# Nanobody designs against UPF0102 protein SAMN04488698_101250

The target was UPF0102 protein SAMN04488698_101250 from Halobacteroidaceae.

Target sequence: MLNKQELGKYGEEIATKYLKENSYQIVQRNYRCRFGEIDIIAYKDNYLIFVEVKTKQNDKFGSPQAEVNLRKQKKLQQLARYYISQNQDQNIDFRFDVIGIMYRGVEDYKLSHLENAFLV

Starting nanobody, numbered sequentially along the chain: QVQLVESGGGSVQAGGSLRLSCAASGRTSSILFMAWFRQAPGKERENVAVISKNGRLKYYAESVKGRFTISRDNAKNTVYLQMNSLKPEDTAVYYCAATTSSPYDLTDPEDYNYWGQGTQVTVSS

In silico complex, binder last:
Amino acid sequence: MLNKQELGKYGEEIATKYLKENSYQIVQRNYRCRFGEIDIIAYKDNYLIFVEVKTKQNDKFGSPQAEVNLRKQKKLQQLARYYISQNQDQNIDFRFDVIGIMYRGVEDYKLSHLENAFLV
Amino acid sequence: QVQLVESGGGSVQAGGSLRLSCAASGRTSSILFMAWFRQAPGKERENVAVISKNGRLKYYAESVKGRFTISRDNAKNTVYLQMNSLKPEDTAVYYCAATTSSPYDLTDPEDYNYWGQGTQVTVSS
Repeated sequence: MLNKQELGKYGEEIATKYLKENSYQIVQRNYRCRFGEIDIIAYKDNYLIFVEVKTKQNDKFGSPQAEVNLRKQKKLQQLARYYISQNQDQNIDFRFDVIGIMYRGVEDYKLSHLENAFLV
Repeated sequence: QVQLVESGGGSVQAGGSLRLSCAASGRTSSILFMAWFRQAPGKERENVAVISKNGRLKYYAESVKGRFTISRDNAKNTVYLQMNSLKPEDTAVYYCAATTSSPYDLTDPEDYNYWGQGTQVTVSS
């Protein structure tokens, strides 16, 4: 059984591998600024994609959860706009995705990917 | 076949500016991304900046954000790196790179299949 830090790290590695295998280009991982942090920033089909990774180890309620509460949604929207202002000099389409991972053991996990998990 | 030629390197005092150019020729329509990398003596080659074919995606390494700007001139098939507020730590050989296949990681030099010969940038204190 992994502790919380190990679990989060493992989930992020799984999500990164999944995104690469599904033709996403990884732009940056673990972006951090004064407003907070973003787990993975990816690019695909002219979209800049801000990805939240949620990893759990207990299957008590059945499925990987992809839900992000409204306060977190507002924070992620603020972070995305800040990130874009620091790296882009013209408008770019962007979206928010959530990857849920239920870790069950070494090489035994379930993954869900919710594209456009909430509105911009 | 894609050929890349860098220019604009040189020596400058700390706080100064340089503009690098990377002219692409050959089958340039197949280029998906272009990037600048740099390598200081005894260090690994590292990404500096990335630009997509249409110029809409740009990425900068944390060490250069706010100081460097990547841009492109589509008519000339040329990508530029404007380097402002230069520091001695920016001293390196700067390489232009391009990829014609879909990269897995935009900052990984192994995902780029065309490279220029490099141009030296030296920043003195």

All structures and binding effects here are computed predictions that only experiments could confirm.

## F33M

F33M, in CDR1, lowered computed binding relative to the starting nanobody, which served as the first template (the best design so far). F33 had rested against Y43 on a target strand, and the mutant could not be placed reliably. A flexible methionine may be a poor substitute for a flat ring beside that tyrosine. The template was kept.

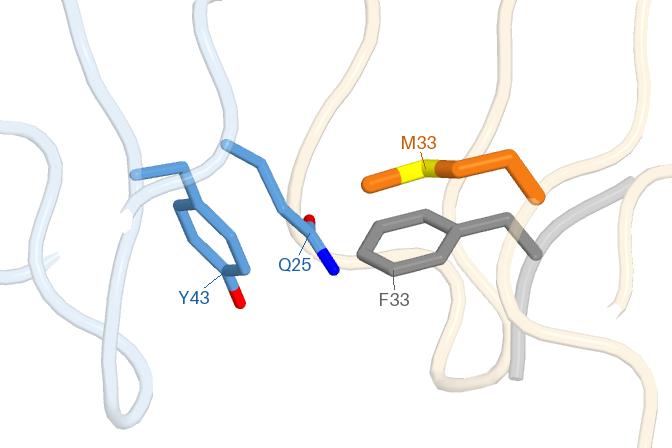
F33M near target Q25 and Y43, with the old side chain in gray, the new one in orange and target residues in blue. Here and below, any dashes link polar atoms that lie close in one sampled model; the text counts only contacts that most of the models share.

## F33L/Y59R

Combining F33L with Y59R in CDR2 gave a predicted loss, and neither was kept. In the template, F33 met target Y43 and Y59 lay across target V27 and Q28. Both aromatic rings were now gone and the binding mode was uncertain, so the loss could not be assigned to either mutation.

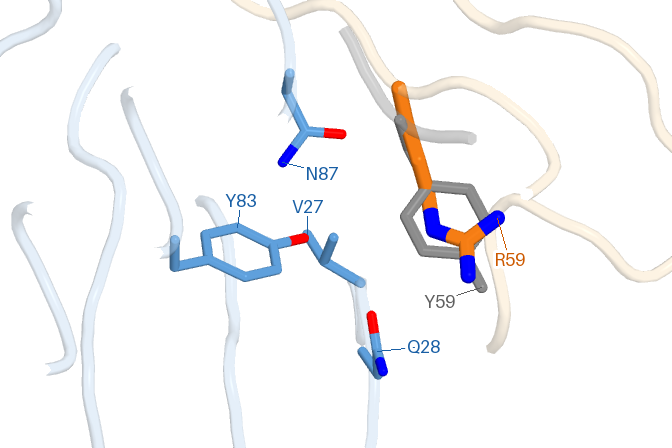
Y59R with target V27, Q28, Y83 and N87.

## Y59W

Predicted affinity decreased with Y59W, which was dropped. Tryptophan kept an aromatic ring where tyrosine had covered target V27 and Q28, yet no dependable complex emerged. Aromatic character alone was apparently insufficient, and the size or shape of the ring may matter.

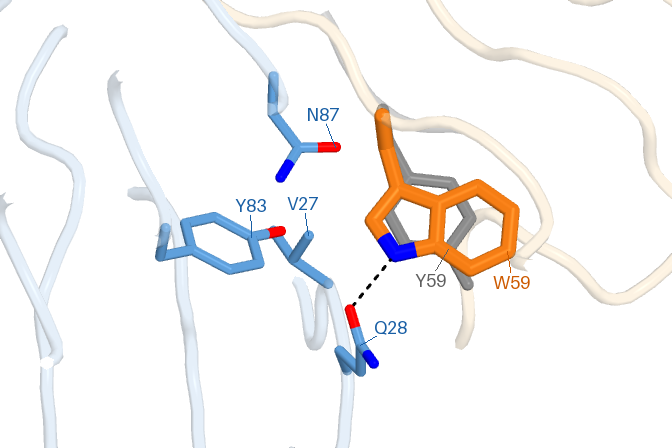
Y59W with target V27, Q28, Y83 and N87.

## R56S/L57Y

The CDR2 pair R56S/L57Y sent computed binding down, leaving the template unchanged. R56 had only grazed target Q88 and I92, whereas L57 had nestled against target Y43 and I92. A larger, more polar tyrosine might fit that spot poorly, but the mutant's position was unresolved and the two mutations were not separated.

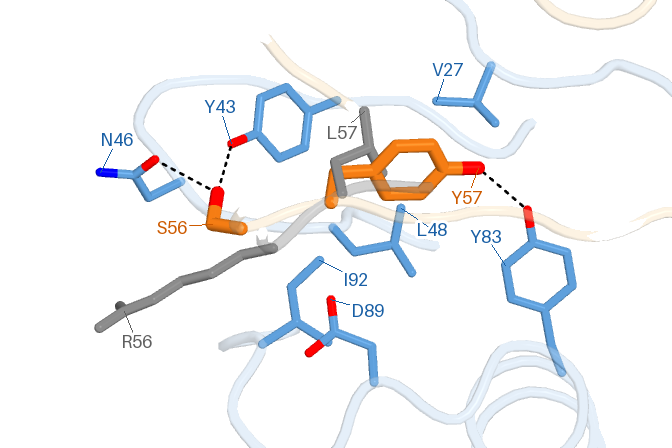
R56S/L57Y with target V27, Y43, N46, L48, Y83, D89 and I92.

## N54Q/Y104W

N54Q in CDR2 and Y104W in CDR3 together produced a predicted loss and were discarded. N54 had hydrogen-bonded to target N46. Y104 had leaned on target K20 while its backbone paired with that of target I26. Both replacements were larger, which could have disturbed either site, but there was no trustworthy structure to show this.

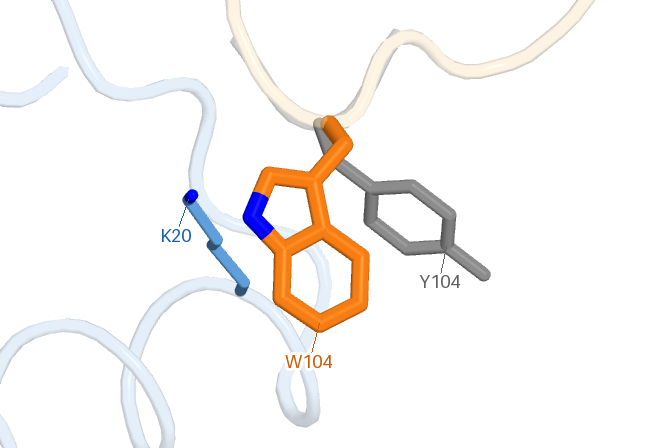
Y104W beside target K20, with the variant laid onto the earlier design's pose.

## L57I

With L57I, predicted affinity decreased and the template stayed. The leucine's contacts with target Y43 and I92 gave way to an uncertain binding mode. Isoleucine is similarly hydrophobic but branches closer to the backbone, suggesting that this position was sensitive to shape.

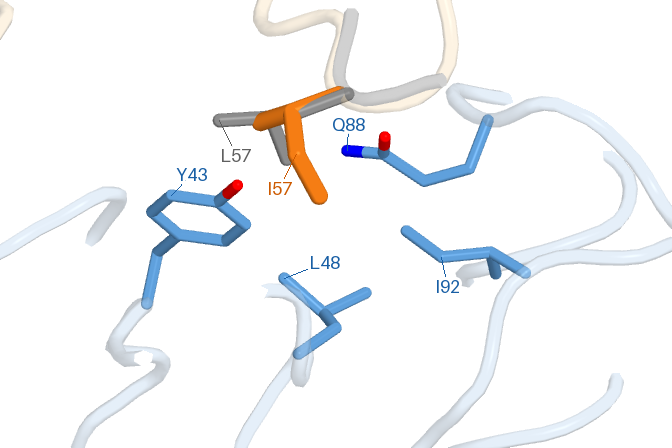
L57I with target Y43, L48, Q88 and I92.

## Y104F/D105P

Computed binding went down for Y104F/D105P, so it was set aside. Phenylalanine removed the hydroxyl from the ring that had met target K20. Proline replaced a residue in only marginal contact with target I26, and might have constrained the neighboring backbone pairing. Without a reliable model of the complex, neither effect could be established.

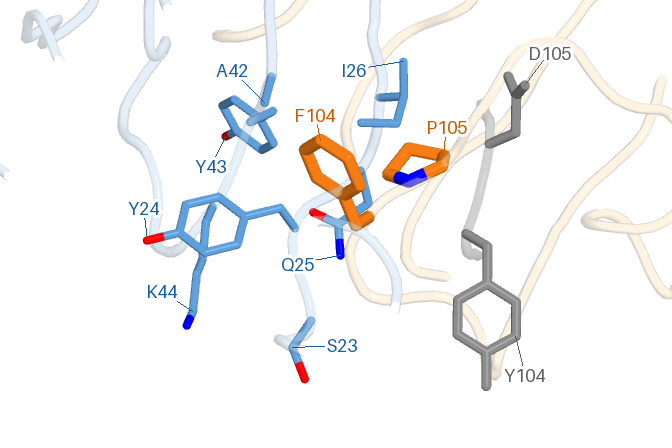
Y104F/D105P near target S23–I26 and A42–K44, with the variant laid onto the earlier design's pose.

## F33L/L57F

F33L/L57F led to a predicted loss and was not retained. The mutations exchanged the side chains of two binder residues that both touched target Y43, with L57 also reaching target I92. The mutant had no well-defined placement, so preserving the overall hydrophobic content did not seem to be enough.

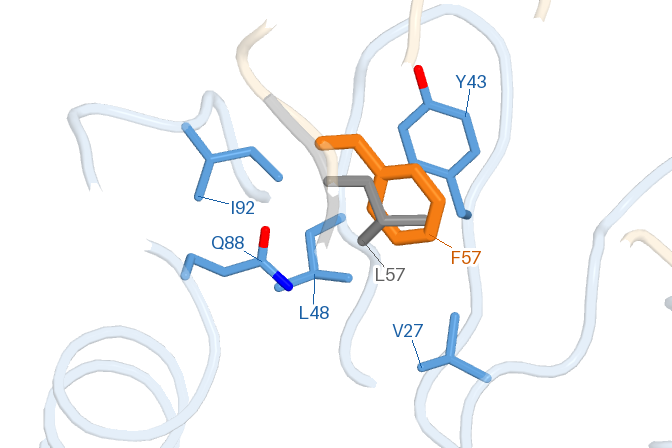
L57F with target V27, Y43, L48, Q88 and I92.

## F33W/L57T

Predicted affinity decreased for F33W/L57T, and the template was unchanged. This design enlarged the ring facing target Y43 and put a small, polar threonine where leucine had contacted target Y43 and I92. Either could have spoiled the fit, but the modelled complex was too uncertain to tell.

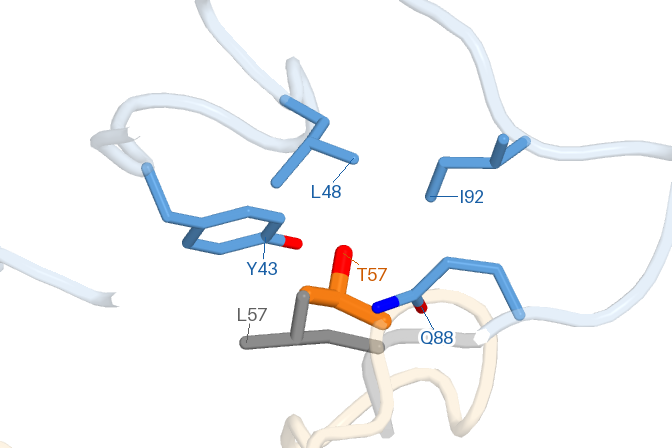
L57T with target Y43, L48, Q88 and I92.

## K58Q

K58Q, in CDR2, brought computed binding down and was dropped. K58 had lain against target D89 and formed a salt bridge with it, while its backbone hydrogen-bonded to target Q88. Neutral glutamine cannot form that salt bridge, a plausible cause of the loss, although the mutant could not be positioned with confidence.

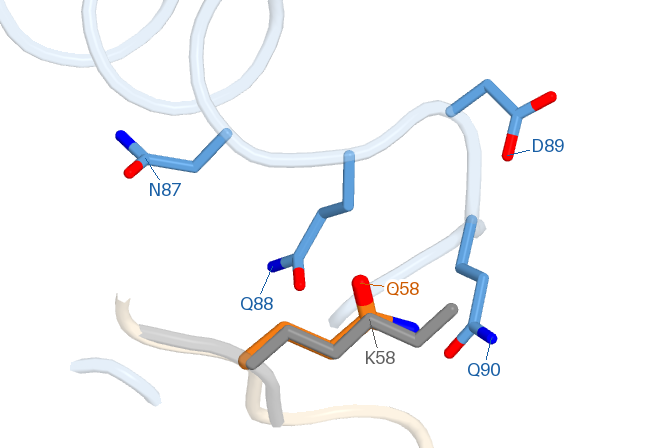
K58Q with target N87, Q88, D89 and Q90.

## Y104G

Y104G delivered a large predicted gain and became the new template. Glycine gave up the tyrosine's contact with target K20 but kept the backbone hydrogen bonding to target I26. No new contact explained the gain. Removing the ring may have relieved crowding or let CDR3 settle more easily along the target strand, which would also fit the losses in the earlier designs carrying tryptophan or phenylalanine here.

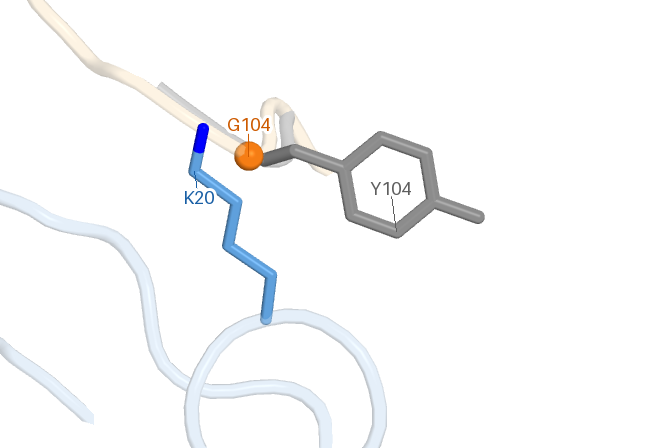
Y104G beside target K20.

## K58E

Predicted affinity decreased sharply with K58E, so lysine was retained. The salt bridge to target D89 and the backbone hydrogen bond to target Q88 disappeared, leaving only glancing contact. Binder framework residue Y60 also lost its packing and backbone hydrogen bond with target N87. Repulsion between glutamate and aspartate probably loosened this stretch. Together with K58Q, the result pointed to a need for positive charge.

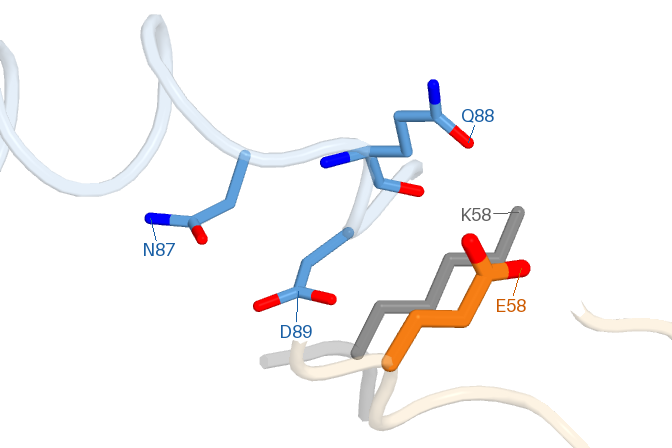
K58E with target N87, Q88 and D89.

## R56I

R56I left computed binding essentially unchanged and was not adopted. Arginine had skimmed target Q88, Q90 and I92. Isoleucine made firmer contact with target I92, but binder L57 lost its own contact with that residue. One hydrophobic interaction appeared simply to replace another.

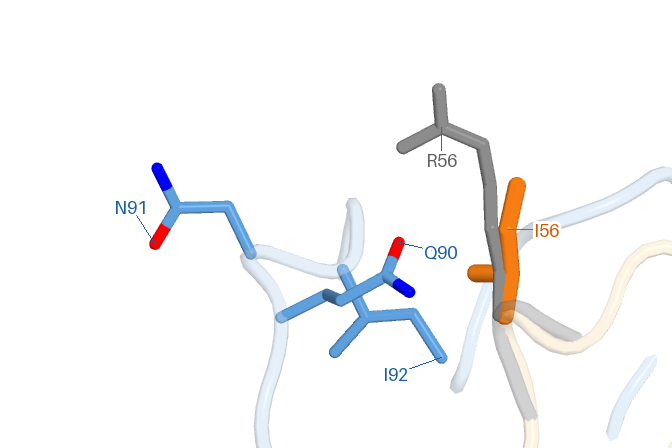
R56I with target Q90, N91 and I92.

## S102D/P103R

Computed binding went up with the CDR3 pair S102D/P103R, and this design became the template. S102 had hydrogen-bonded to target Q25, and P103 had rested against it. D102 instead hydrogen-bonded to target S23. R103 reached along target K20 and S23, hydrogen-bonding to S23 and the backbone of target E21.

The binder backbone at S101, R103 and G104 now also bonded to target Q25, and G104 gained backbone pairing with target Y24. Arginine offers a long reach and hydrogen-bond donors, and replacing proline frees the backbone. Both may have helped, but its contribution was not separated from that of D102.

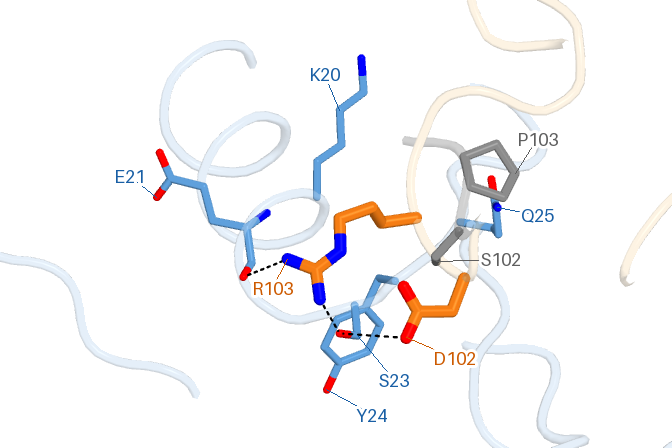
S102D/P103R with target K20, E21, S23, Y24 and Q25, with the old binder laid onto the new pose.

## G104D

G104D caused a large predicted loss, and glycine stayed. Aspartate preserved the backbone pairing with target I26 but lost the bonds to target Y24 and Q25. Binder R103 lost its hydrogen bonds to target E21 and S23, and a backbone bond to target Q25 shifted from binder S101 to D102. As with the aromatic residues, having a side chain here seemed to hinder the loop's close fit.

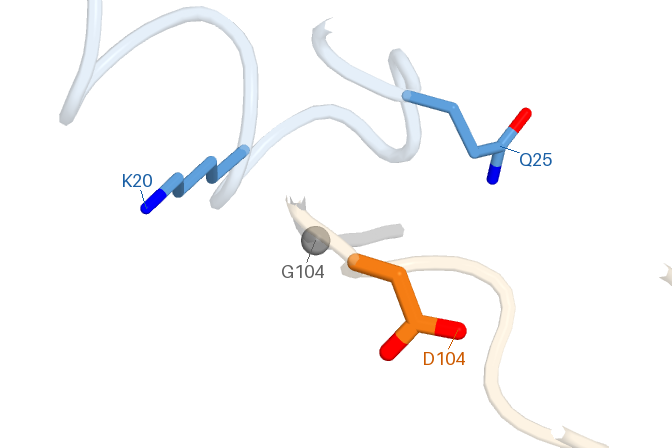
G104D with target K20 and Q25.

## R56H/L106F

For R56H/L106F, predicted affinity decreased, and neither mutation was carried forward. H56 remained at the fringe of the interface. F106 kept the leucine's contact with target Q25 and backbone pairing with target I26, and added contact with target V27. However, binder K58 lost its packing against target D89, and G104 lost its bond to target Q25. These losses may have outweighed the added contact, though either mutation could have caused them.

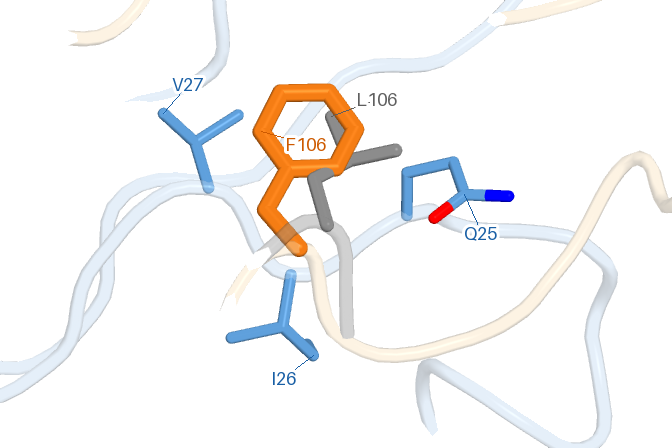
L106F with target Q25, I26 and V27.

## R56K/T107Q

R56K/T107Q increased predicted affinity and became the next template. K56, like the arginine, only brushed the target loop around Q88–I92. In CDR3, T107 had hardly reached target V27, whereas the longer Q107 hydrogen-bonded to its backbone. Binder L106 also gained contact with target V27. The contacts made Q107 the likelier contributor, but it was never tested alone.

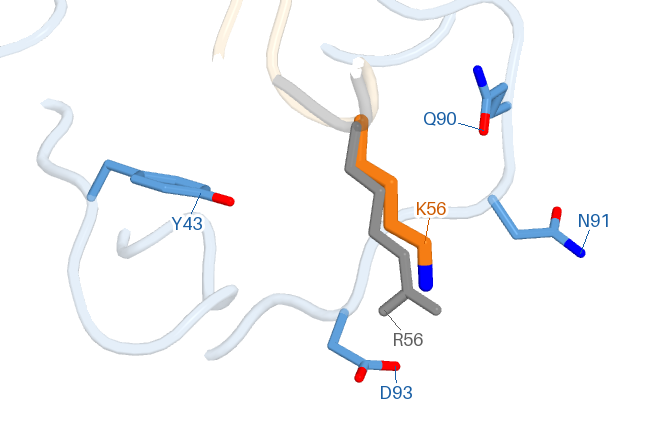
R56K with target Y43, Q90, N91 and D93.

## F33I/Y59L

Computed binding dropped steeply with F33I/Y59L, and the template was kept. I33 still touched target Q25 but no longer Y43, while L59 held target V27 but not Q28. In CDR3, binder R103 and G104 lost their backbone bonds to target Q25, and Q107 lost its bond to target V27. The smaller side chains covered less of the target, and one or both rings may have helped keep CDR3 in position.

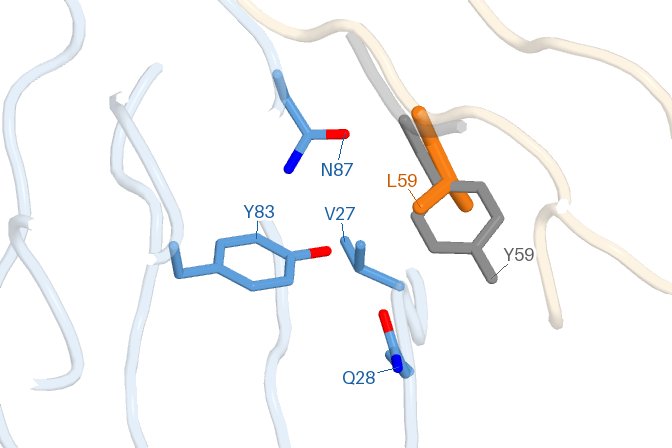
Y59L with target V27, Q28, Y83 and N87.

## Final design and what the predictions favored

The best design carried R56K/S102D/P103R/Y104G/T107Q. It showed a large predicted gain over the starting nanobody and had a confidently modelled interface.

Final sequence: QVQLVESGGGSVQAGGSLRLSCAASGRTSSILFMAWFRQAPGKERENVAVISKNGKLKYYAESVKGRFTISRDNAKNTVYLQMNSLKPEDTAVYYCAATTSDRGDLQDPEDYNYWGQGTQVTVSS

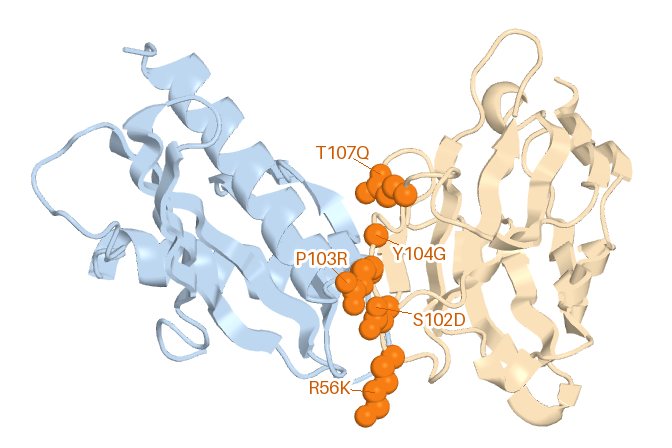
The final complex, with the target in pale blue, the binder in pale orange and side chains that differ from the start as orange spheres.

The predictions favored a CDR3 lying closely along target Y24–V27, held by backbone hydrogen bonds from binder S101, R103, G104 and L106. Glycine at binder position 104 was the clearest single improvement. Around it, the preferred combinations placed D102 and R103 against the target's K20–S23 stretch, and L106 and Q107 against target V27.

Elsewhere, the predictions favored the original side chains: aromatic F33 against target Q25 and Y43, leucine at binder position 57 against target V27, Y43 and I92, and Y59 over target V27 and Q28. Positively charged K58 paired with target D89, alongside binder Y60 on target N87. Binder N54 kept its hydrogen bond to target N46, although it was never varied alone. Binder position 56 was peripheral and appeared more tolerant.

The changes to avoid, by these predictions, were a bulky or acidic side chain at binder position 104, removal or reversal of the charge at 58, and the tested changes of size or shape at 33, 57 and 59, even when they preserved hydrophobic character.